Side-chain substitutions in a minibinder for a protein adenylyltransferase

The target is a protein adenylyltransferase, or possibly one domain of it, and the binder is an 87-residue helical minibinder. Nothing here has been tested at the bench: all structures and outcomes are computed.

Target sequence: MKTLSEIHSILSTYKEELRKRYKVKDIGIFGSYVRGEEEEKSDLDILVDFEKDAEIGLLEFVNMENYLSDLLGIKVDLVEKPVLKPRIGRNILKEVIYL

Starting binder sequence: MSLEELIEELAEELIEEFKKQGPSESETEAAAELLKEGLREFVRMGKSSKEAIRKLYKQLVRALFRHLLLSGEYDEEEEEEEEEEEQ

In silico complex, binder last:
């Protein structure tokens, strides 16, 4: 099982590719891995925000989720930042560790 | 069953499941159209099979449902305000 530090390192290494390939503006880790509550089968929660001119469709979003899952060897649960409601989003934004 | 027939069947399945779980009829219909667009795009890429489409369906439905839940929780703040008003 990869640690938060290892995940952070891998994602940081690929940050430029994510920007070029998927127009990712910001990407961060939240959820159980950040809170130290992760278990062997925990999904990795990743928060993403795309560049203003990105036109990311449903298929491409899921392809990115799969790409990150394959890259990390962990099932990734990808969340787009503008989707977050104010109350739920405040809690996520308080804990998120940006790359 | 053709791949297009499978896509239509899966869209109907999404509609039935979403109606049980709280999205509005208009949200459910929009999600079904987005699902079909995604599955049809996948088929146009030329490497699809019925098993691959069913696997992708599960991923698309999860993404669509999560999107609606996260945007739907806007009412959670309104519920808190309603409780305060009742007091």
């Amino acid at each position: 099982m990869k640690t938060l530090s290892e995940i952070h390192s891998i994602l940081s290494t690929y940050k430029e590719e994510l920007r070029k390939r998927y127009k990712v503006k910001d990407i961060g880790i939240f959820g159980s891995y950040v809170r130290g509550e992760e278990e062997e089968k925990s999904d990795l929660d990743i928060l993403v925000d795309f560049e203003k001119d990105a036109e990311i469709g449903l298929l491409e979003f899921v392809n990115m989720e799969n790409y990150l899952s394959d890259l990390l060897g962990i099932k990734v649960d990808l969340v787009e930042k503008p989707v977050l409601k104010p109350r739920i989003g405040r809690n996520i934004l308080k804990e998120v560790i940006y790359l | 069953m053709s791949l297009e027939e499978l896509i239509e069947e899966l869209a109907e399945e999404l509609i039935e499941e979403f109606k049980k779980q709280g999205p509005s009829e208009s949200e459910t219909e929009a999600a079904a159209e987005l699902l079909k667009e995604g599955l049809r795009e996948f088929v146009r890429m030329g490497k699809s099979s019925k098993e691959a489409i069913r696997k992708l369906y599960k991923q698309l439905v999860r993404a669509l449902f999560r999107h609606l839940l996260l945007s739907g929780e806007y009412d959670e703040e309104e519920e808190e305000e309603e409780e305060e008003e009742e007091q």

The site on the target includes a helical stretch bearing L58, L59, F61, V62, E65 and N66, a strand running from D77 to E80, and the segment beyond it, with V83, L84 and K85. The acidic D43 and D45 lie nearby. The starting binder meets this surface mainly through its third helix. Each step below alters the incumbent, the best design so far, and is judged against it.

1. Q59L/E80W scores far below the starting design. In the binder's third helix, Q59 rests against target V62 and hydrogen-bonds to target N66, while the binder's E80, in a loop, only grazes target R87. Leucine cannot make that hydrogen bond, and tryptophan puts a bulky ring in place of a charge. The variant has no reliably modelled binding mode, and either substitution could be responsible.

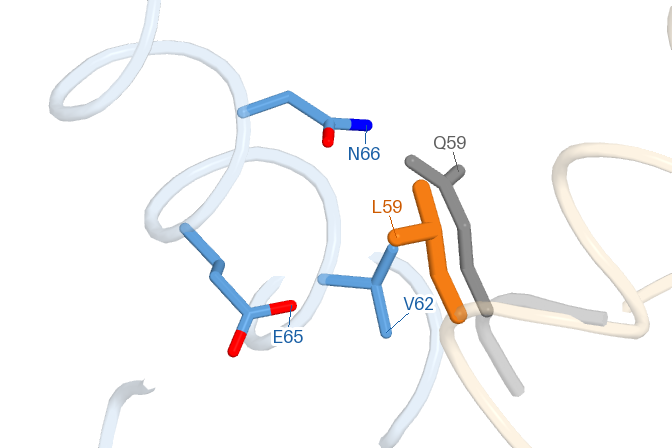
Q59L near target V62, E65 and N66, with the variant overlaid on the earlier pose; in the close-ups, the old side chain is gray, the new one orange and the target's residues blue. The close-ups each come from a single predicted structure, whose polar contacts are dashed; a bond that most other predictions lack is treated as absent in the text.

2. With L60M, predicted affinity increases. The leucine, in the third helix, lies against target L58 and V62; the methionine keeps L58 and exchanges V62 for target L59. Elsewhere on the binder, F42 now reaches target L59 and L56 picks up V62. A flexible, unbranched side chain probably lets these hydrophobic surfaces settle together more closely. The variant becomes the incumbent.

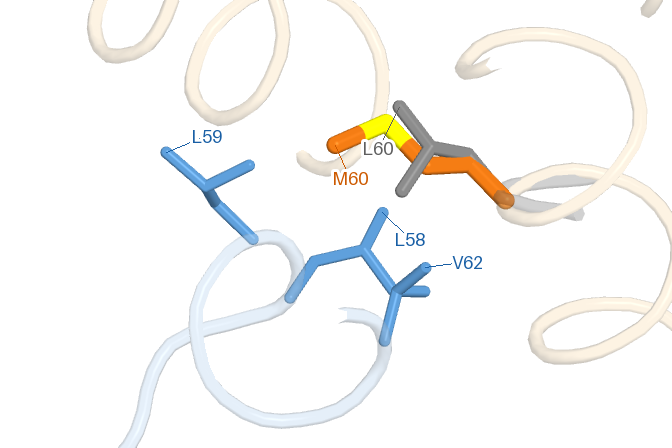
L60M beside target L58, L59 and V62.

3. The predicted effect of L35Y/S71P is strongly negative. Both binder positions are marginal to the interface: L35, in the second helix, brushes target L58, and S71, at the end of the third, brushes target V83 and K85. Yet the variant cannot be placed on the target with confidence. Proline may distort the helix end, or tyrosine may crowd the binder's own packing.

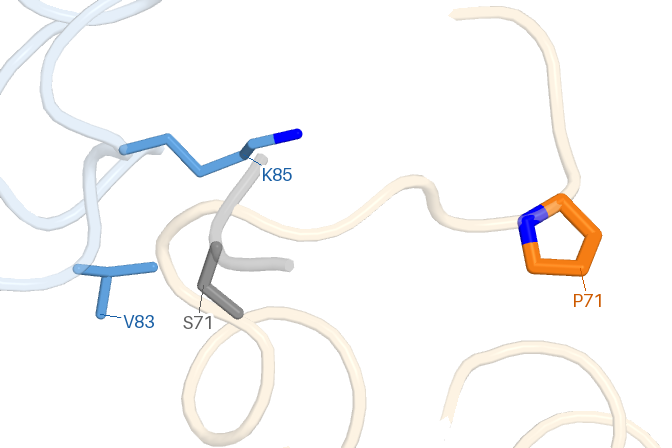
S71P near target V83 and K85, with the variant overlaid on the earlier pose.

4. R44A leaves predicted affinity about the same. Neither arginine nor alanine at this position in the binder's second helix makes a lasting contact with the target, so the long, charged side chain appears dispensable. With no gain, the substitution is not kept.

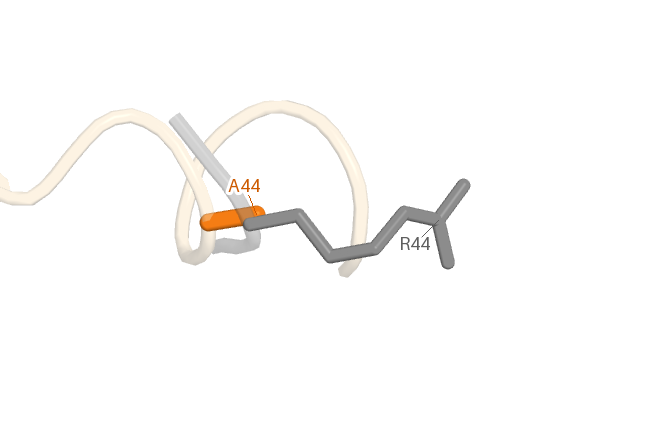
R44A, with no target residue near enough to be drawn.

5. For L64E/L70G, predicted affinity is far lower. In the incumbent's third helix, L64 covers target L58, and L70 sits against target V79 and L84 while its backbone hydrogen-bonds to that of target K85. Glutamate brings a charge to a hydrophobic surface, and glycine both removes a side chain and loosens the helix. Either could explain why no dependable pose emerges.

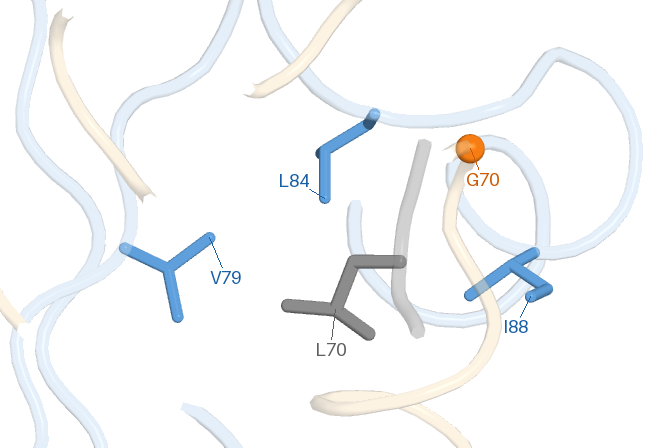
L70G near target V79, L84 and I88, with the variant overlaid on the earlier pose.

6. A63K/S71G/Y74F scores above the incumbent. The binder's A63, in the third helix, scarcely reaches target L58 and V62. Lysine extends along target F61 and E65, forms salt bridges with E65 and D77, and hydrogen-bonds to the backbone of L78. A turn further along the binder, H67 gains contact with target F61 and V79 and a hydrogen bond to the backbone of target E80.

The other substitutions do little that is visible. G71 grazes target V83 and K85 as serine did, and F74, in a loop, loses the tyrosine's faint contact with K85. The contacts point toward the lysine, whose hydrocarbon stem and charged tip suit an aromatic ring beside acidic groups, but this step cannot apportion credit. All three are carried forward.

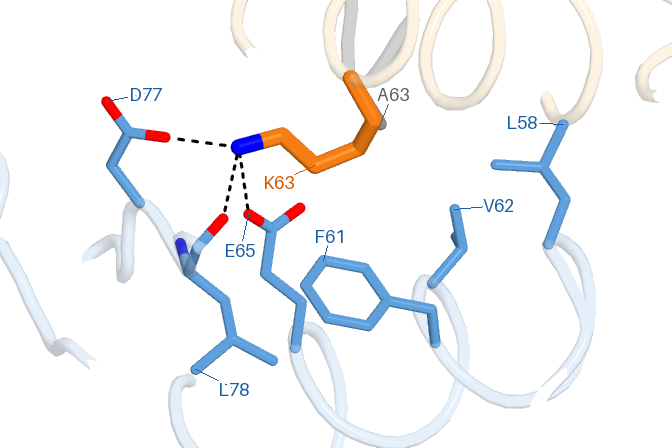
A63K among target L58, F61, V62, E65, D77 and L78.

7. Predicted affinity decreases sharply with K63F. Phenylalanine lies against target L58 and F61 but gives up the salt bridges to E65 and D77 and the hydrogen bond to L78. The binder's H67 also loses its packing against target V79 and E80. Since only position 63 changes, this is direct evidence for the lysine: hydrophobic contact does not seem to replace its polar interactions.

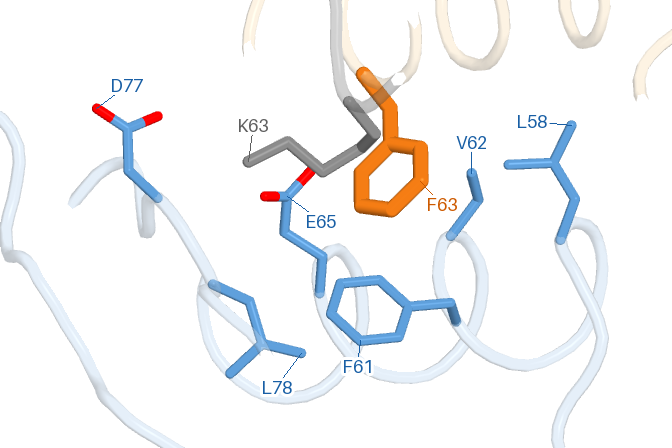
K63F among target L58, F61, V62, E65, D77 and L78.

8. L64Y/G72H scores well below the incumbent, by a large margin. The binder's L64 normally touches target L58, and G72, in the loop after the third helix, hydrogen-bonds through its backbone to target K85. Tyrosine may be too large for the first position, and histidine may resist a backbone shape that glycine adopts easily. The model finds no convincing pose that would distinguish these explanations.

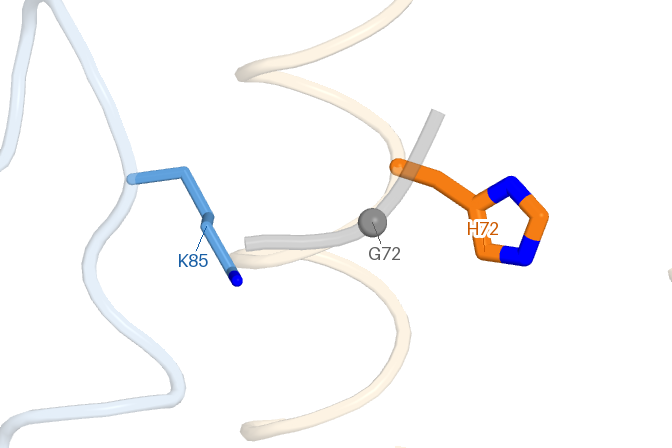
G72H beside target K85.

9. The predicted effect of Q59L/H67N is negative. Leucine at binder position 59 retains contact with target V62 but loses the hydrogen bond to N66. H67 spans target F61, V79, E80 and V83 and hydrogen-bonds to the E80 backbone, whereas the smaller asparagine keeps only V83. Both losses plausibly contribute. A pose does survive here, so Q59L need not abolish one, although the background differs from that of step 1.

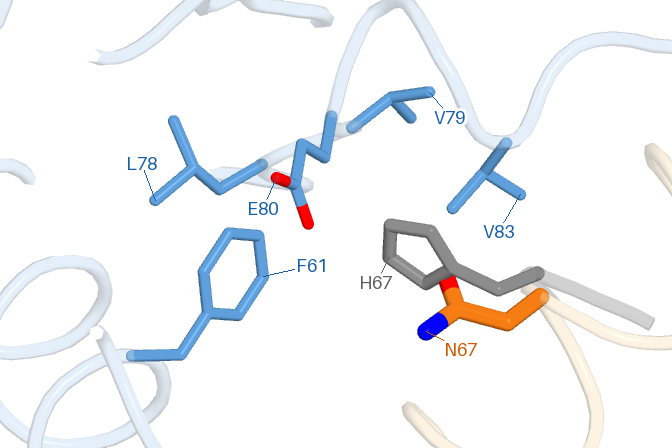
H67N near target F61, L78, V79, E80 and V83.

10. K63H lowers predicted affinity. Histidine keeps contact with target F61, but it is shorter than lysine and mostly uncharged at neutral pH, and the links to target E65, D77 and L78 disappear. The binder's R62 trades its salt bridge with target D43 for one with E65, and H67 slips away from target F61 and V79. Polarity alone appears insufficient at position 63, without lysine's reach and charge.

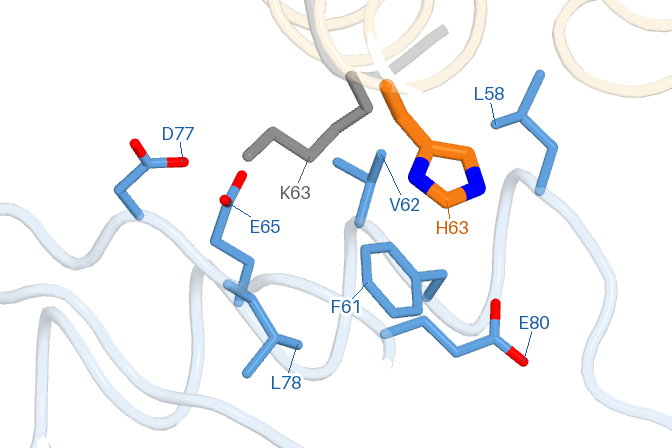
K63H among target L58, F61, V62, E65, D77, L78 and E80.

11. With K63W, predicted affinity is much lower. Like phenylalanine, tryptophan meets target L58 and F61 and makes none of the lysine's polar interactions. Binder H67 loses its packing on target E80, and binder E41 comes close to the like-charged target E60. Every ring tried at position 63 also disturbs H67, which suggests that the fit of one depends on the other.

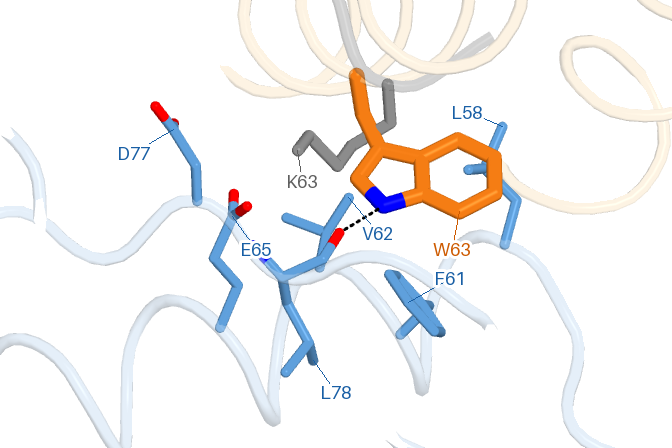
K63W among target L58, F61, V62, E65, D77 and L78.

12. H67V scores below the incumbent. Valine, like asparagine in step 9, touches only target V83, giving up F61, V79 and E80 along with the backbone hydrogen bond. This time the substitution stands alone. A small polar residue and a small hydrophobic one lose the same contacts, so histidine's value probably lies in a ring that can both bridge the surface and donate a hydrogen bond.

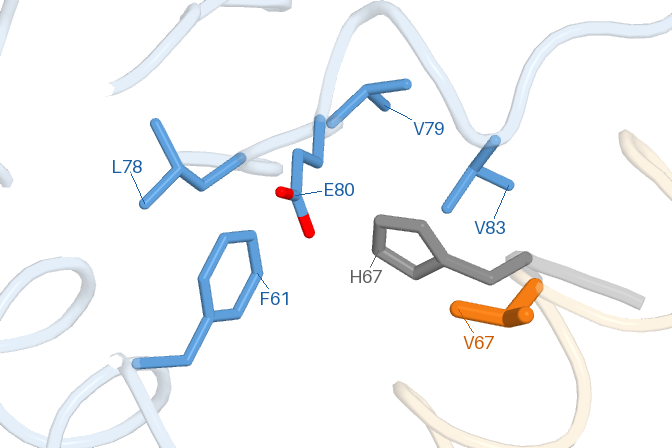
H67V near target F61, L78, V79, E80 and V83.

13. The predicted effect of L69V is roughly neutral. Leucine and valine at this position in the third helix both make only glancing contact with target I88. The binder's D75 gains a contact with target K85, without evident benefit. The position seems to tolerate a smaller side chain, and the incumbent stays as it is.

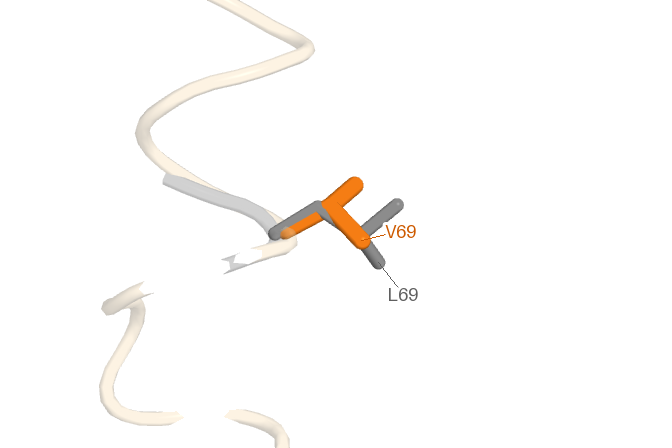
L69V, with no target residue within drawing range.

14. Q59W/R66L produces a large decrease in predicted affinity. In the incumbent, R66 of the third helix forms salt bridges with target D45 and D77 and leans on V79. Leucine cannot pair with those acids, while tryptophan replaces the glutamine that hydrogen-bonds to target N66 with a far bulkier group. The variant has no trustworthy pose, and the share due to each substitution is unknown.

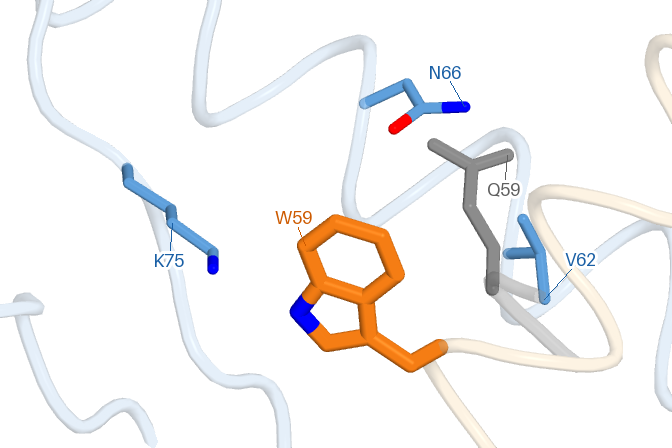
Q59W near target V62, N66 and K75.

15. M60E/L64W/G72N scores far below the incumbent. The binder's M60 lies on target L58 and L59, L64 on target L58, and G72 offers its backbone to target K85. A charge against those leucines is likely to be costly, and the other substitutions add bulk and restrict the loop. Again the placement is too uncertain to read. Every variant at position 64 has fared badly, but none has changed it alone.

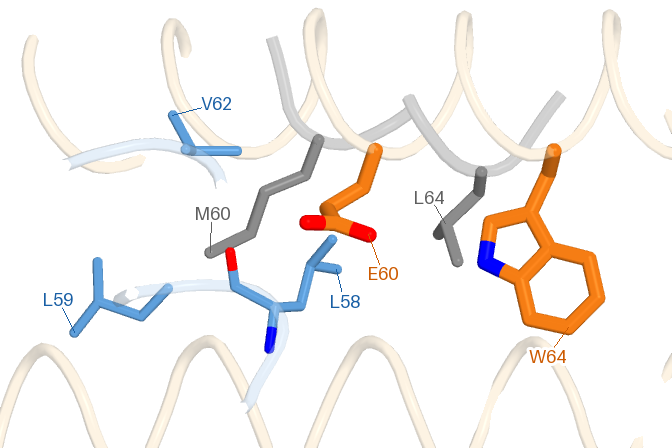
M60E and L64W near target L58, L59 and V62, with the variant overlaid on the earlier pose.

16. Predicted affinity is essentially unchanged by L34Q/S48A. Position 34, in the binder's second helix, just skims target L58 as either leucine or glutamine. Position 48, in a loop, has no persistent contact with the target before or after. The result is consistent with such peripheral locations, and the pair is not adopted.

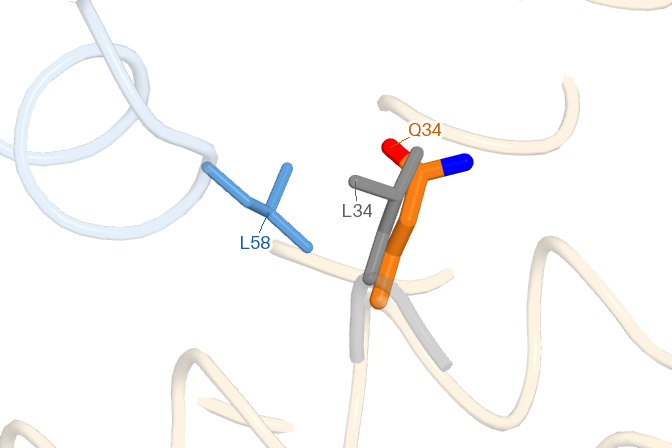
L34Q beside target L58.

17. E27A/L34Q scores far above the incumbent. Position 27, in the binder's second helix, has no stable target contact as glutamate or alanine, and Q34 skims target L58 as the leucine did. The contacts therefore do not explain the gain. Because L34Q brought no benefit alongside S48A, E27A may be what matters, perhaps by stabilizing the helix or trimming the binder's negative charge. It is never tried alone, however, and the pair may act together. Both substitutions are kept.

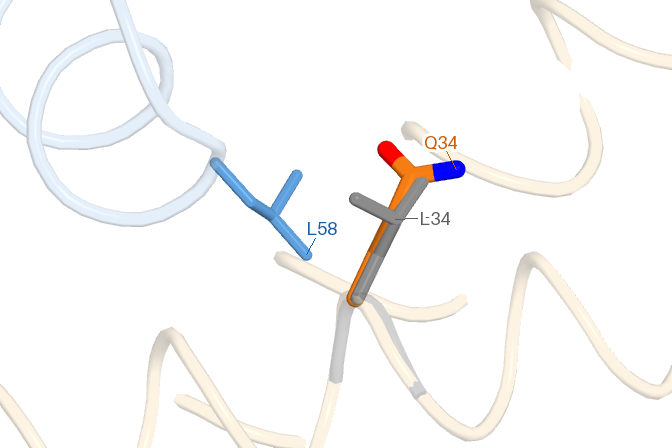
L34Q and the nearby target L58.

The design from step 17 is the best overall. It carries E27A/L34Q/L60M/A63K/S71G/Y74F, its predicted affinity is far higher than that of the start, and its interface is modelled with confidence.

Final binder sequence: MSLEELIEELAEELIEEFKKQGPSESATEAAAEQLKEGLREFVRMGKSSKEAIRKLYKQMVRKLFRHLLLGGEFDEEEEEEEEEEEQ

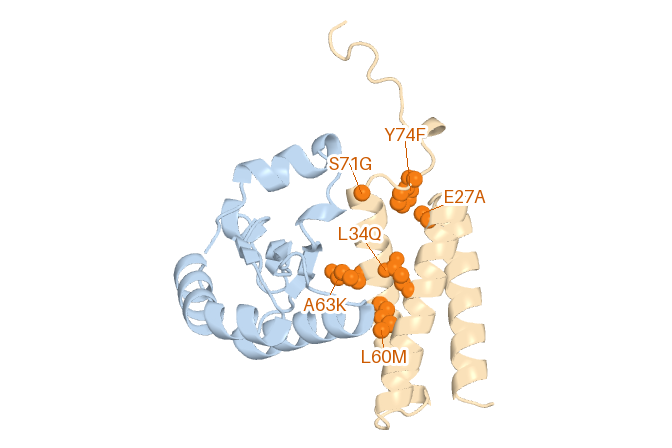
The whole final complex, with the target in pale blue, the binder in pale orange and the side chains that differ from the start as orange spheres.

Against this target, the predictions favor a helix that serves both a hydrophobic patch and a group of acids. Target L58, L59 and V62 are covered by the binder's L56, M60 and L64, with E41 and F42 contributing from the second helix; methionine is preferred to leucine at position 60. Target D43, D45, E65 and D77 are met by long, positively charged side chains at binder positions 62, 63 and 66. The evidence is clearest for K63, which also lies along target F61 and hydrogen-bonds to the L78 backbone. Histidine is favored at position 67, where it bridges target F61, V79 and V83 and bonds to the E80 backbone. At the ends of the contact, binder Q59 pairs with target N66, and binder L70 rests on target V79 and L84.

The predictions argue against rings at binder position 63 and small side chains at 67. Less certainly, since these substitutions come only in combinations, they disfavor charge at 60 or 64, bulky aromatics at 64, proline at 71, and the loss of Q59, R66, L70 or G72. They also favor A27 together with Q34, so positions with little or no target contact deserve attention too.